A minibinder against a hydrogenase maturation protease

The starting design, a 72-residue minibinder, laid its β-strands across a largely helical surface of the hydrogenase maturation protease from candidate division MSBL1. All structures and binding outcomes described here were computed, not measured.

Target sequence: MKGIIGIGNPLKSDDGIGVALLREMEKREFPQQVQTFEVGIASMDLLHILEDLDKAILIDAVHFGGAPGDYCFFTPDNVDSLQESSSPHTADILDVLELSREMGGLPEEIIIMGIEPDDTSFGEGFSKNLEENFPELKKTLYEKIGVFFEF

Starting binder: GFDFRNPVFEAVDKVGRDYIIELEHLSPDGKAIVKTFIILYADGTARYIQIYQTRRERRVKRLTREEYEALL

Computed backbone of the complex, before any changes:
Amino acid sequence: MKGIIGIGNPLKSDDGIGVALLREMEKREFPQQVQTFEVGIASMDLLHILEDLDKAILIDAVHFGGAPGDYCFFTPDNVDSLQESSSPHTADILDVLELSREMGGLPEEIIIMGIEPDDTSFGEGFSKNLEENFPELKKTLYEKIGVFFEF
Amino acid sequence: GFDFRNPVFEAVDKVGRDYIIELEHLSPDGKAIVKTFIILYADGTARYIQIYQTRRERRVKRLTREEYEALL
Repeated sequence: MKGIIGIGNPLKSDDGIGVALLREMEKREFPQQVQTFEVGIASMDLLHILEDLDKAILIDAVHFGGAPGDYCFFTPDNVDSLQESSSPHTADILDVLELSREMGGLPEEIIIMGIEPDDTSFGEGFSKNLEENFPELKKTLYEKIGVFFEF
Repeated sequence: GFDFRNPVFEAVDKVGRDYIIELEHLSPDGKAIVKTFIILYADGTARYIQIYQTRRERRVKRLTREEYEALL
């Protein structure tokens, strides 16, 4: 099974970017079935979701040392190449991925799209930088889905 | 550093038939966190994962039961 997992809280400004991008992908048609999941907090629910997937794309707000609105793709194995000013939110995701690996539920192929946030305070909507970059983020994610899932 | 007998956070979660115990410890200067996950499988076996985290690095270590008990 192939799955896309949007992570974050839509009520905390840019922290909702993963969920928003997921919801845009739900509007698209794909050549094969793709499951979508919204996860507000990286927790044991994520463990259950991952155990049924062969390939997974996770989408999350990540402080990796870029400019706000920037994005990167990384795996659990190459996370050390990121700047370690990452948010606690990202650390929790990586912890769940390590648990999933140890318990035998980690997808064969997994990649994370990290988007650099500007404002994660309480509130709906996105900062100016994320709003301006959203069309590029959508396009990049859609193209990545095709390549990563081998459509 | 770490005083593994005094965690700053403890939680137990059930995952299917298994249990996960999460323990967090802080370094004395508060700049490093060690999370220990104890996975208790339904068959009676256990696994121990320790994750060391600072602002600049993250290291994952699997422990044997003996190695974990030696920290206490």

Binder residues I20, F37 and I39 covered a hydrophobic patch formed by the target's L99 and M103, while D13 and V15 rested against target M44. Salt bridges joined binder K35 to target D92 and D95, binder R58 to D95, and binder R47 and R62 to E102. Each mutant was made from, and compared with, the incumbent, the best binder up to that point.

1. As long as K35W and Q53N were included, the binder was predicted to fall far short of the starting design. Binder K35 had paired with target D92 and D95, whereas Q53 only grazed A91. No reliable pose emerged; losing the charge was a likely cause, though not isolated.

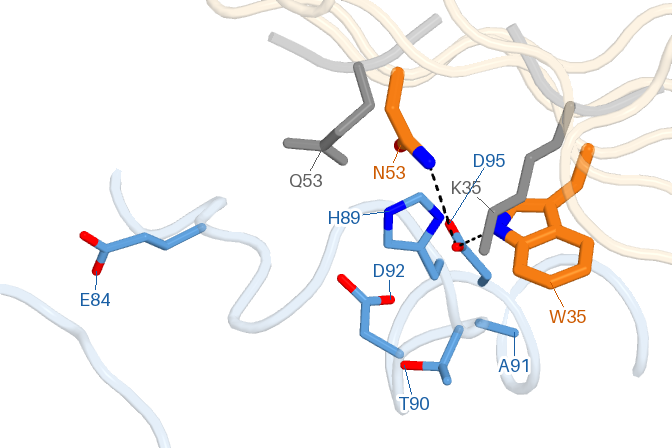
K35W and Q53N near target A91, D92 and D95, with old side chains gray, new ones orange and target residues blue. Dashes in these pictures mark polar contacts in a single prediction; the text goes by what most predictions agree on, which may be fewer bonds.

2. The D13S, R58Q mutant was predicted to engage the target far less strongly than the incumbent, and could not be placed with confidence. Binder D13 had touched target M44, while R58 had hydrogen-bonded to the L94 backbone and paired with D95. Neutral glutamine could not supply that salt bridge.

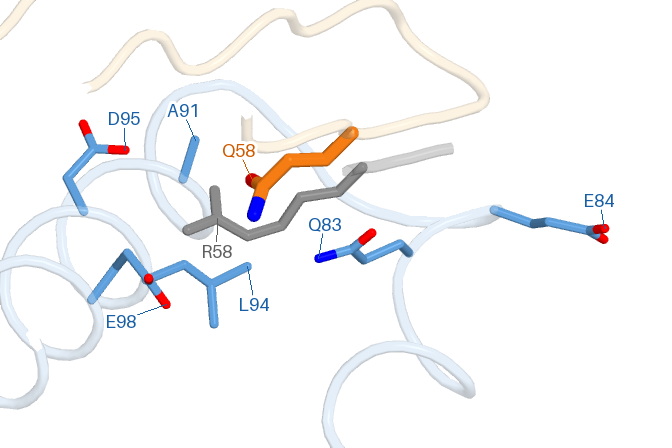
R58Q near target L94, D95 and E98.

3. When D13Y and E57Q were made, predicted binding went up greatly. Binder Y13 kept the contact with target M44, and V15 gained one with L47. An aromatic ring plausibly suited methionine better than a carboxylate did, and position 57 made no lasting contact before or after, but the edits were not tested separately. Both were carried forward.

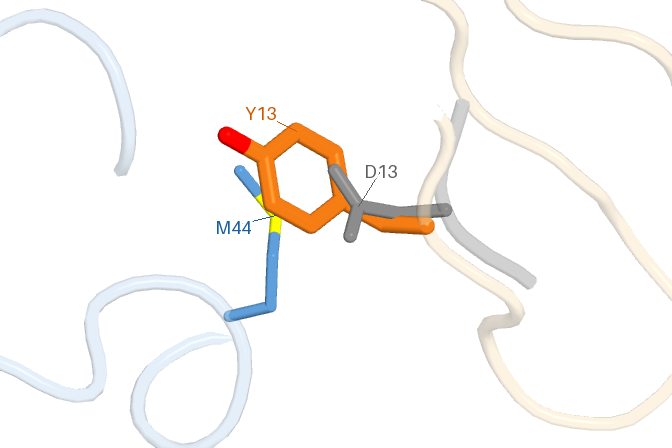
D13Y beside target M44.

4. With V15L, K35I, F37Q and V60A present, the modelled hold loosened sharply, leaving no dependable pose. The original residues had met target L47, D92, D95, E98 and L99. A charge and an aromatic ring disappeared together, so no single edit could be blamed.

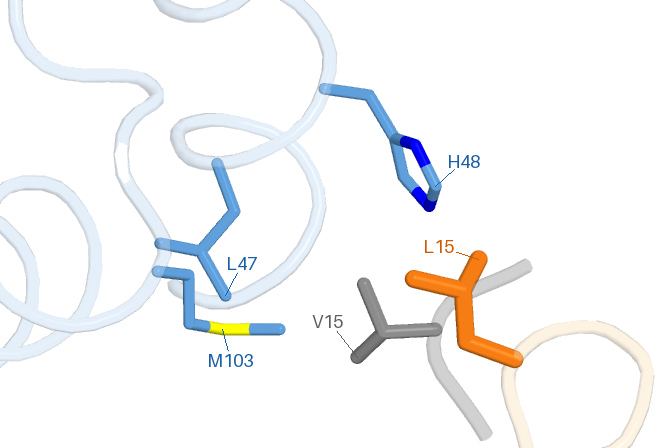
V15L laid onto the earlier pose, near target L47, H48 and M103.

5. With R55Q and R58S included, the binder was expected to underperform the incumbent badly. Binder position 55 remained peripheral, but S58 merely brushed target D80, giving up arginine's contacts with L94 and D95. Serine probably lacked both the reach and the charge.

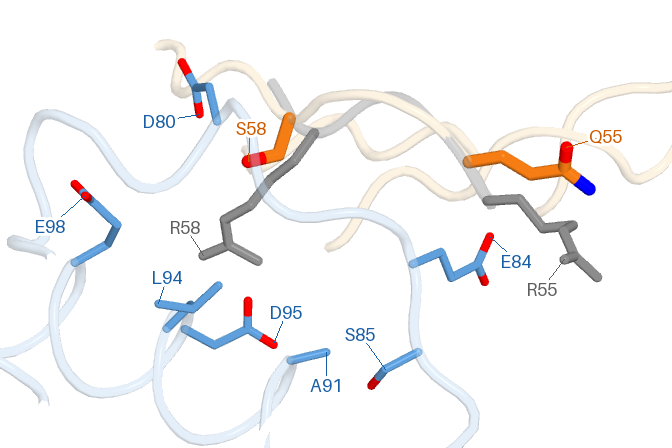
R58S and R55Q near target D80, E84, L94 and D95.

6. The R58K, V60I mutant engaged the target far more weakly in the model. Binder I60 still lay against target E98, and K58 retained the D95 salt bridge, but the packing and backbone hydrogen bond at L94 vanished. This suggested that charge alone could not replace arginine's branched guanidinium group.

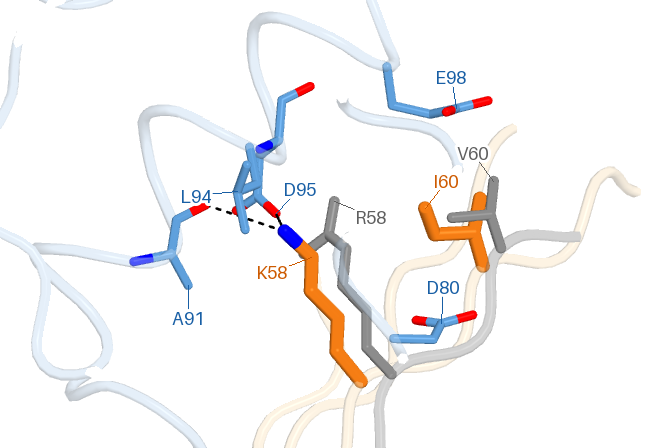
R58K and V60I near target L94, D95 and E98.

7. When Y13F, V15A, D18N and R47H were made, predicted binding stayed about level, and the incumbent was retained. Binder F13 still met target M44, suggesting that the tyrosine hydroxyl was dispensable. A15 largely withdrew from target L47, N18 settled against M103, and H47 hydrogen-bonded to E102 without the former salt bridge. Gains and losses may have cancelled.

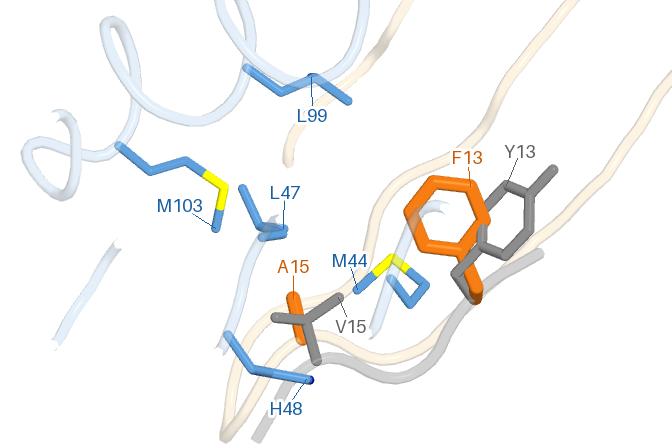
V15A and Y13F near target M44, L47 and H48.

8. Once F37H and Y41F were present, the computed hold slackened greatly. Binder H37 kept target L99 but lost D95, and R47 no longer lay against E102. New contacts from binder F41, V15 and D18 to target M103 did not compensate. Smaller, more polar histidine may have filled this central site poorly.

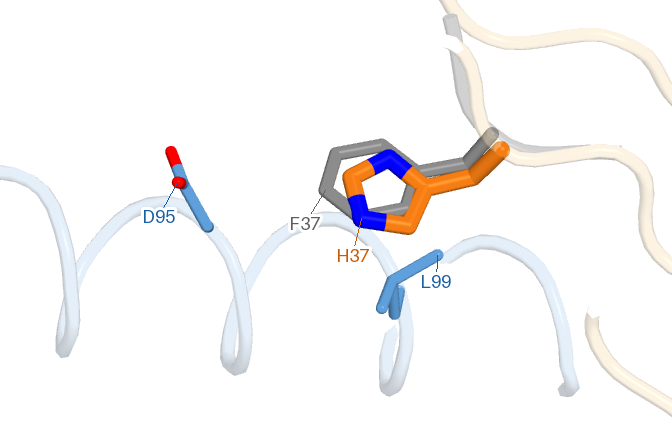
F37H beside target D95 and L99.

9. As long as it carried Y13H, F37L, I39S and V60F, the binder was predicted to trail the incumbent by a wide margin. No trustworthy pose was found. Shrinking binder F37 and I39 plausibly uncovered target L99 and M103, although the edits facing M44 and E98 could also have contributed.

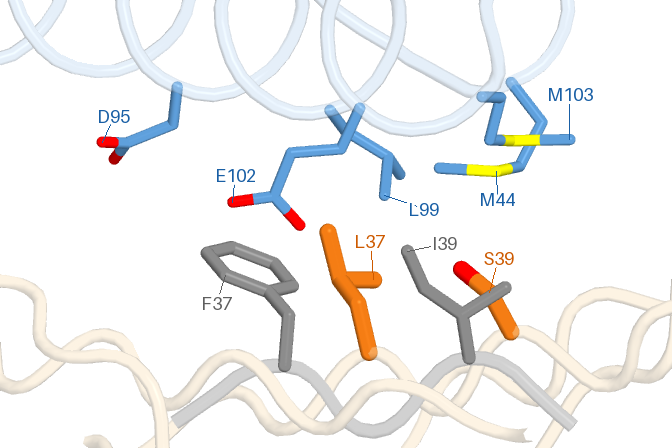
I39S and F37L near target L99, E102 and M103.

10. The I39M, R47Y mutant was computed to bind far less strongly. Binder M39 kept target L99 and M103, but both edited positions lost E102. The pose shifted: binder I20 and F37 met target M44, V15 exchanged L47 for H48, I20 left L99, and K35 lost D92. Bulky tyrosine may have fitted poorly beside E102.

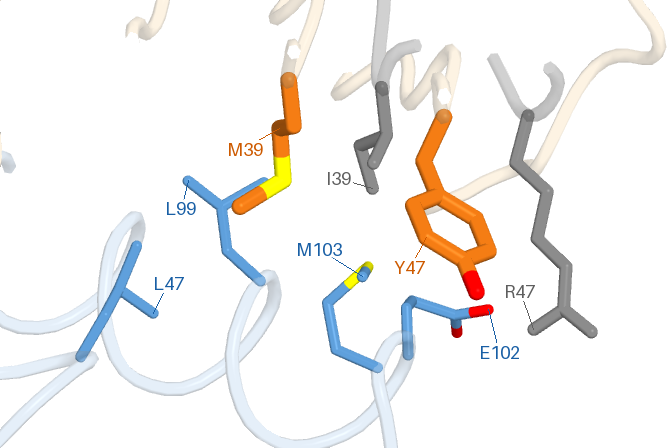
I39M and R47Y near target L99, E102 and M103.

11. When F37N, R55Y, R58E and R62P were made, predicted binding fell steeply, and the binder's placement became uncertain. The edits removed the ring over target L99, put a negative charge where arginine had paired with D95, and replaced a partner of E102 with strand-disrupting proline. Any of these might have sufficed.

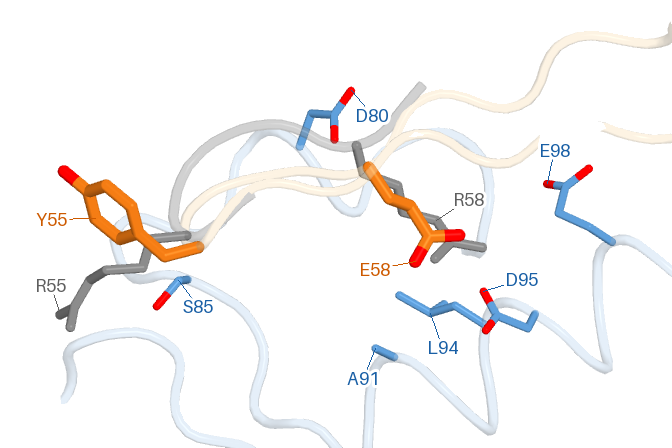
R58E and R55Y laid onto the earlier pose, near target S85, L94 and D95.

12. With D18N, I20V, K35R and R58I present, the hold was expected to loosen greatly. No convincing complex formed. Binder position 35 stayed positive, but isoleucine at 58 could not reproduce the polar bonds to target L94 and D95, and valine shortened the side chain facing L99.

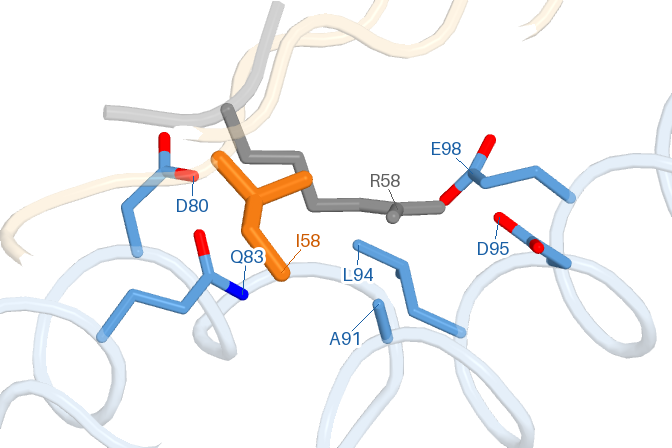
R58I near target A91, L94 and D95.

13. With I20M and R58Y included, the binder was predicted to lag far behind the incumbent. Binder M20 added target M44, while Y58 lay against A91 and L94 and hydrogen-bonded to D95. The salt bridge from position 58 was gone, however, as were contacts from binder V15, F37 and I39 to target L47, D95 and L99, respectively. The new contacts apparently could not repay these losses.

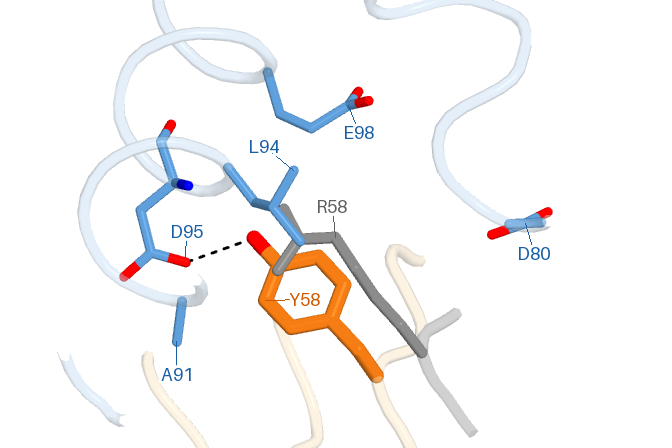
R58Y near target A91, L94 and D95.

14. The Y13M, R55Y mutant was predicted to engage the target less strongly than the incumbent did. Binder M13 still touched target M44, and Y55 gained contact with E84 and a backbone hydrogen bond to S86. The contacts did not explain the decline, though losing the ring at position 13 may have mattered.

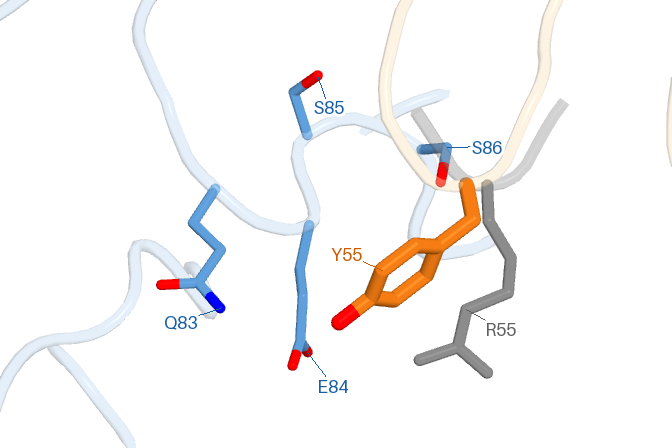
R55Y beside target E84, S85 and S86.

15. When D18E, E22Q, H25V and R47S were made, predicted binding went up. The longer binder E18 rested on target M103, which aspartate had only skimmed. S47 still touched and hydrogen-bonded to target E102 without a salt bridge, again suggesting that this charge was dispensable. Positions 22 and 25 had no stable target contact before or after. No edit could be credited alone, and all four were carried forward.

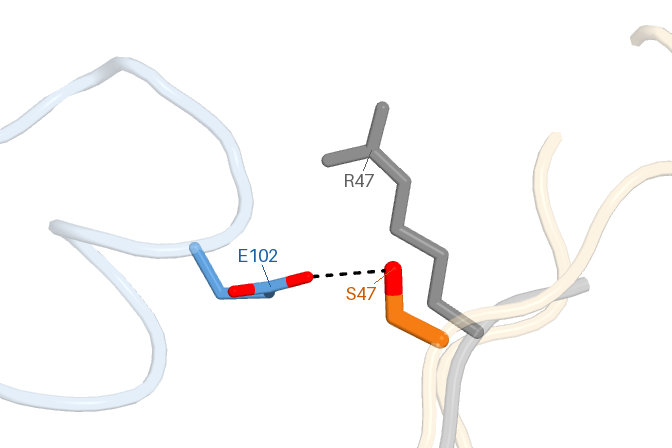
R47S beside target E102.

16. Once I49A and R58K were present, the modelled hold was far looser than the new incumbent's, with no settled pose. Alanine trimmed a side chain that had rested on target E102, and lysine may again have failed to engage target L94, as in mutant 6.

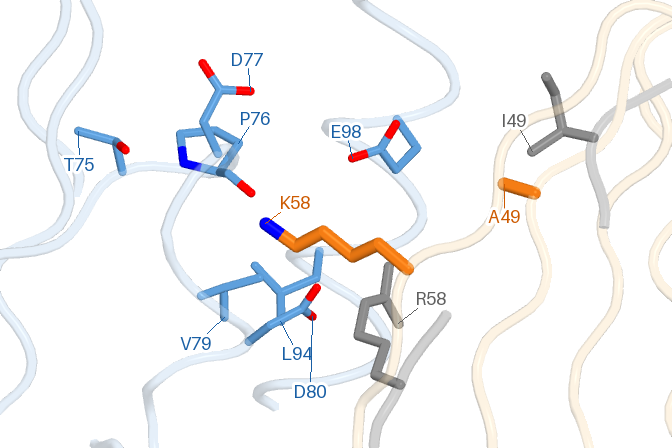
R58K and I49A laid onto the earlier pose, near target D80, L94 and E98.

17. As long as K35Y, S47A, I51P and R62K were included, the binder was expected to underperform the incumbent severely. Its position could not be resolved. The edits removed a charge facing target D92 and D95 and a hydroxyl facing E102, while proline probably disturbed the strand that had touched D95.

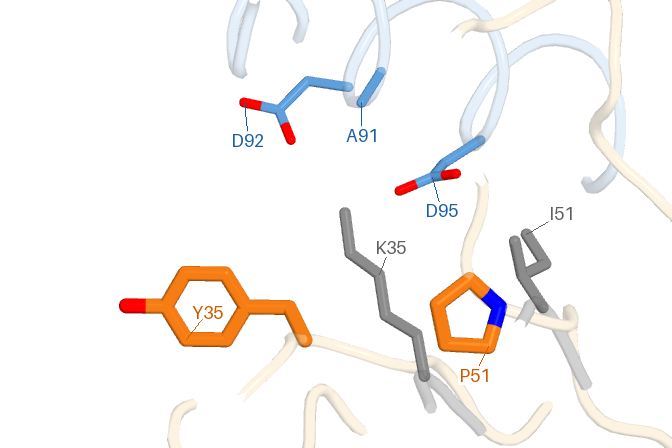
K35Y and I51P laid onto the earlier pose, near target A91, D92 and D95.

The best design overall was mutant 15, carrying D13Y, D18E, E22Q, H25V, R47S and E57Q. It had a confidently modelled interface and was predicted to bind far better than the starting design.

Final binder: GFDFRNPVFEAVYKVGREYIIQLEVLSPDGKAIVKTFIILYADGTASYIQIYQTRRQRRVKRLTREEYEALL

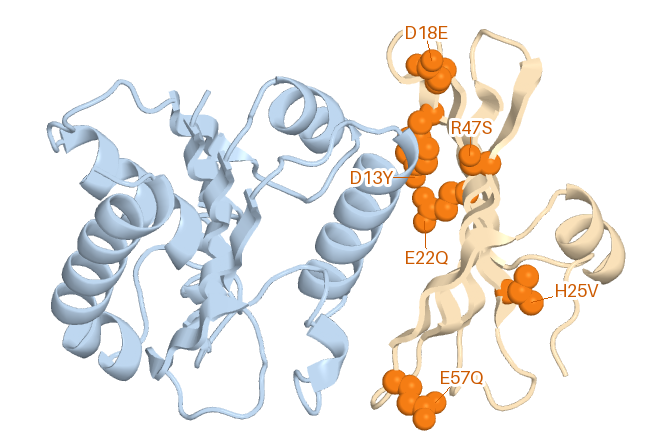
The final complex, with the target pale blue, the binder pale orange and side chains that differ from the start as orange spheres.

Taken together, the predictions favored a hydrophobic strand surface bordered by positive charge. Binder I20, F37 and I39 covered target L99 and M103, supported by I49, I51 and V60 along the same helical face. K35 paired with target D92 and D95, R62 with E102, and R58 joined a D95 salt bridge to a hydrogen bond with the L94 backbone. The best-ranked designs also had an aromatic residue at binder position 13 against target M44, and the final one combined E18 against M103 with a small hydrogen-bonding residue at 47.

Although edits always came in groups, every mutant that replaced K35, F37, I39 or R58 was predicted to bind far worse, even when the substitution was conservative. The predictions therefore favored keeping those residues, avoiding proline in the contacting strands and polar groups over the hydrophobic patch, and seeking gains at the rim of the interface.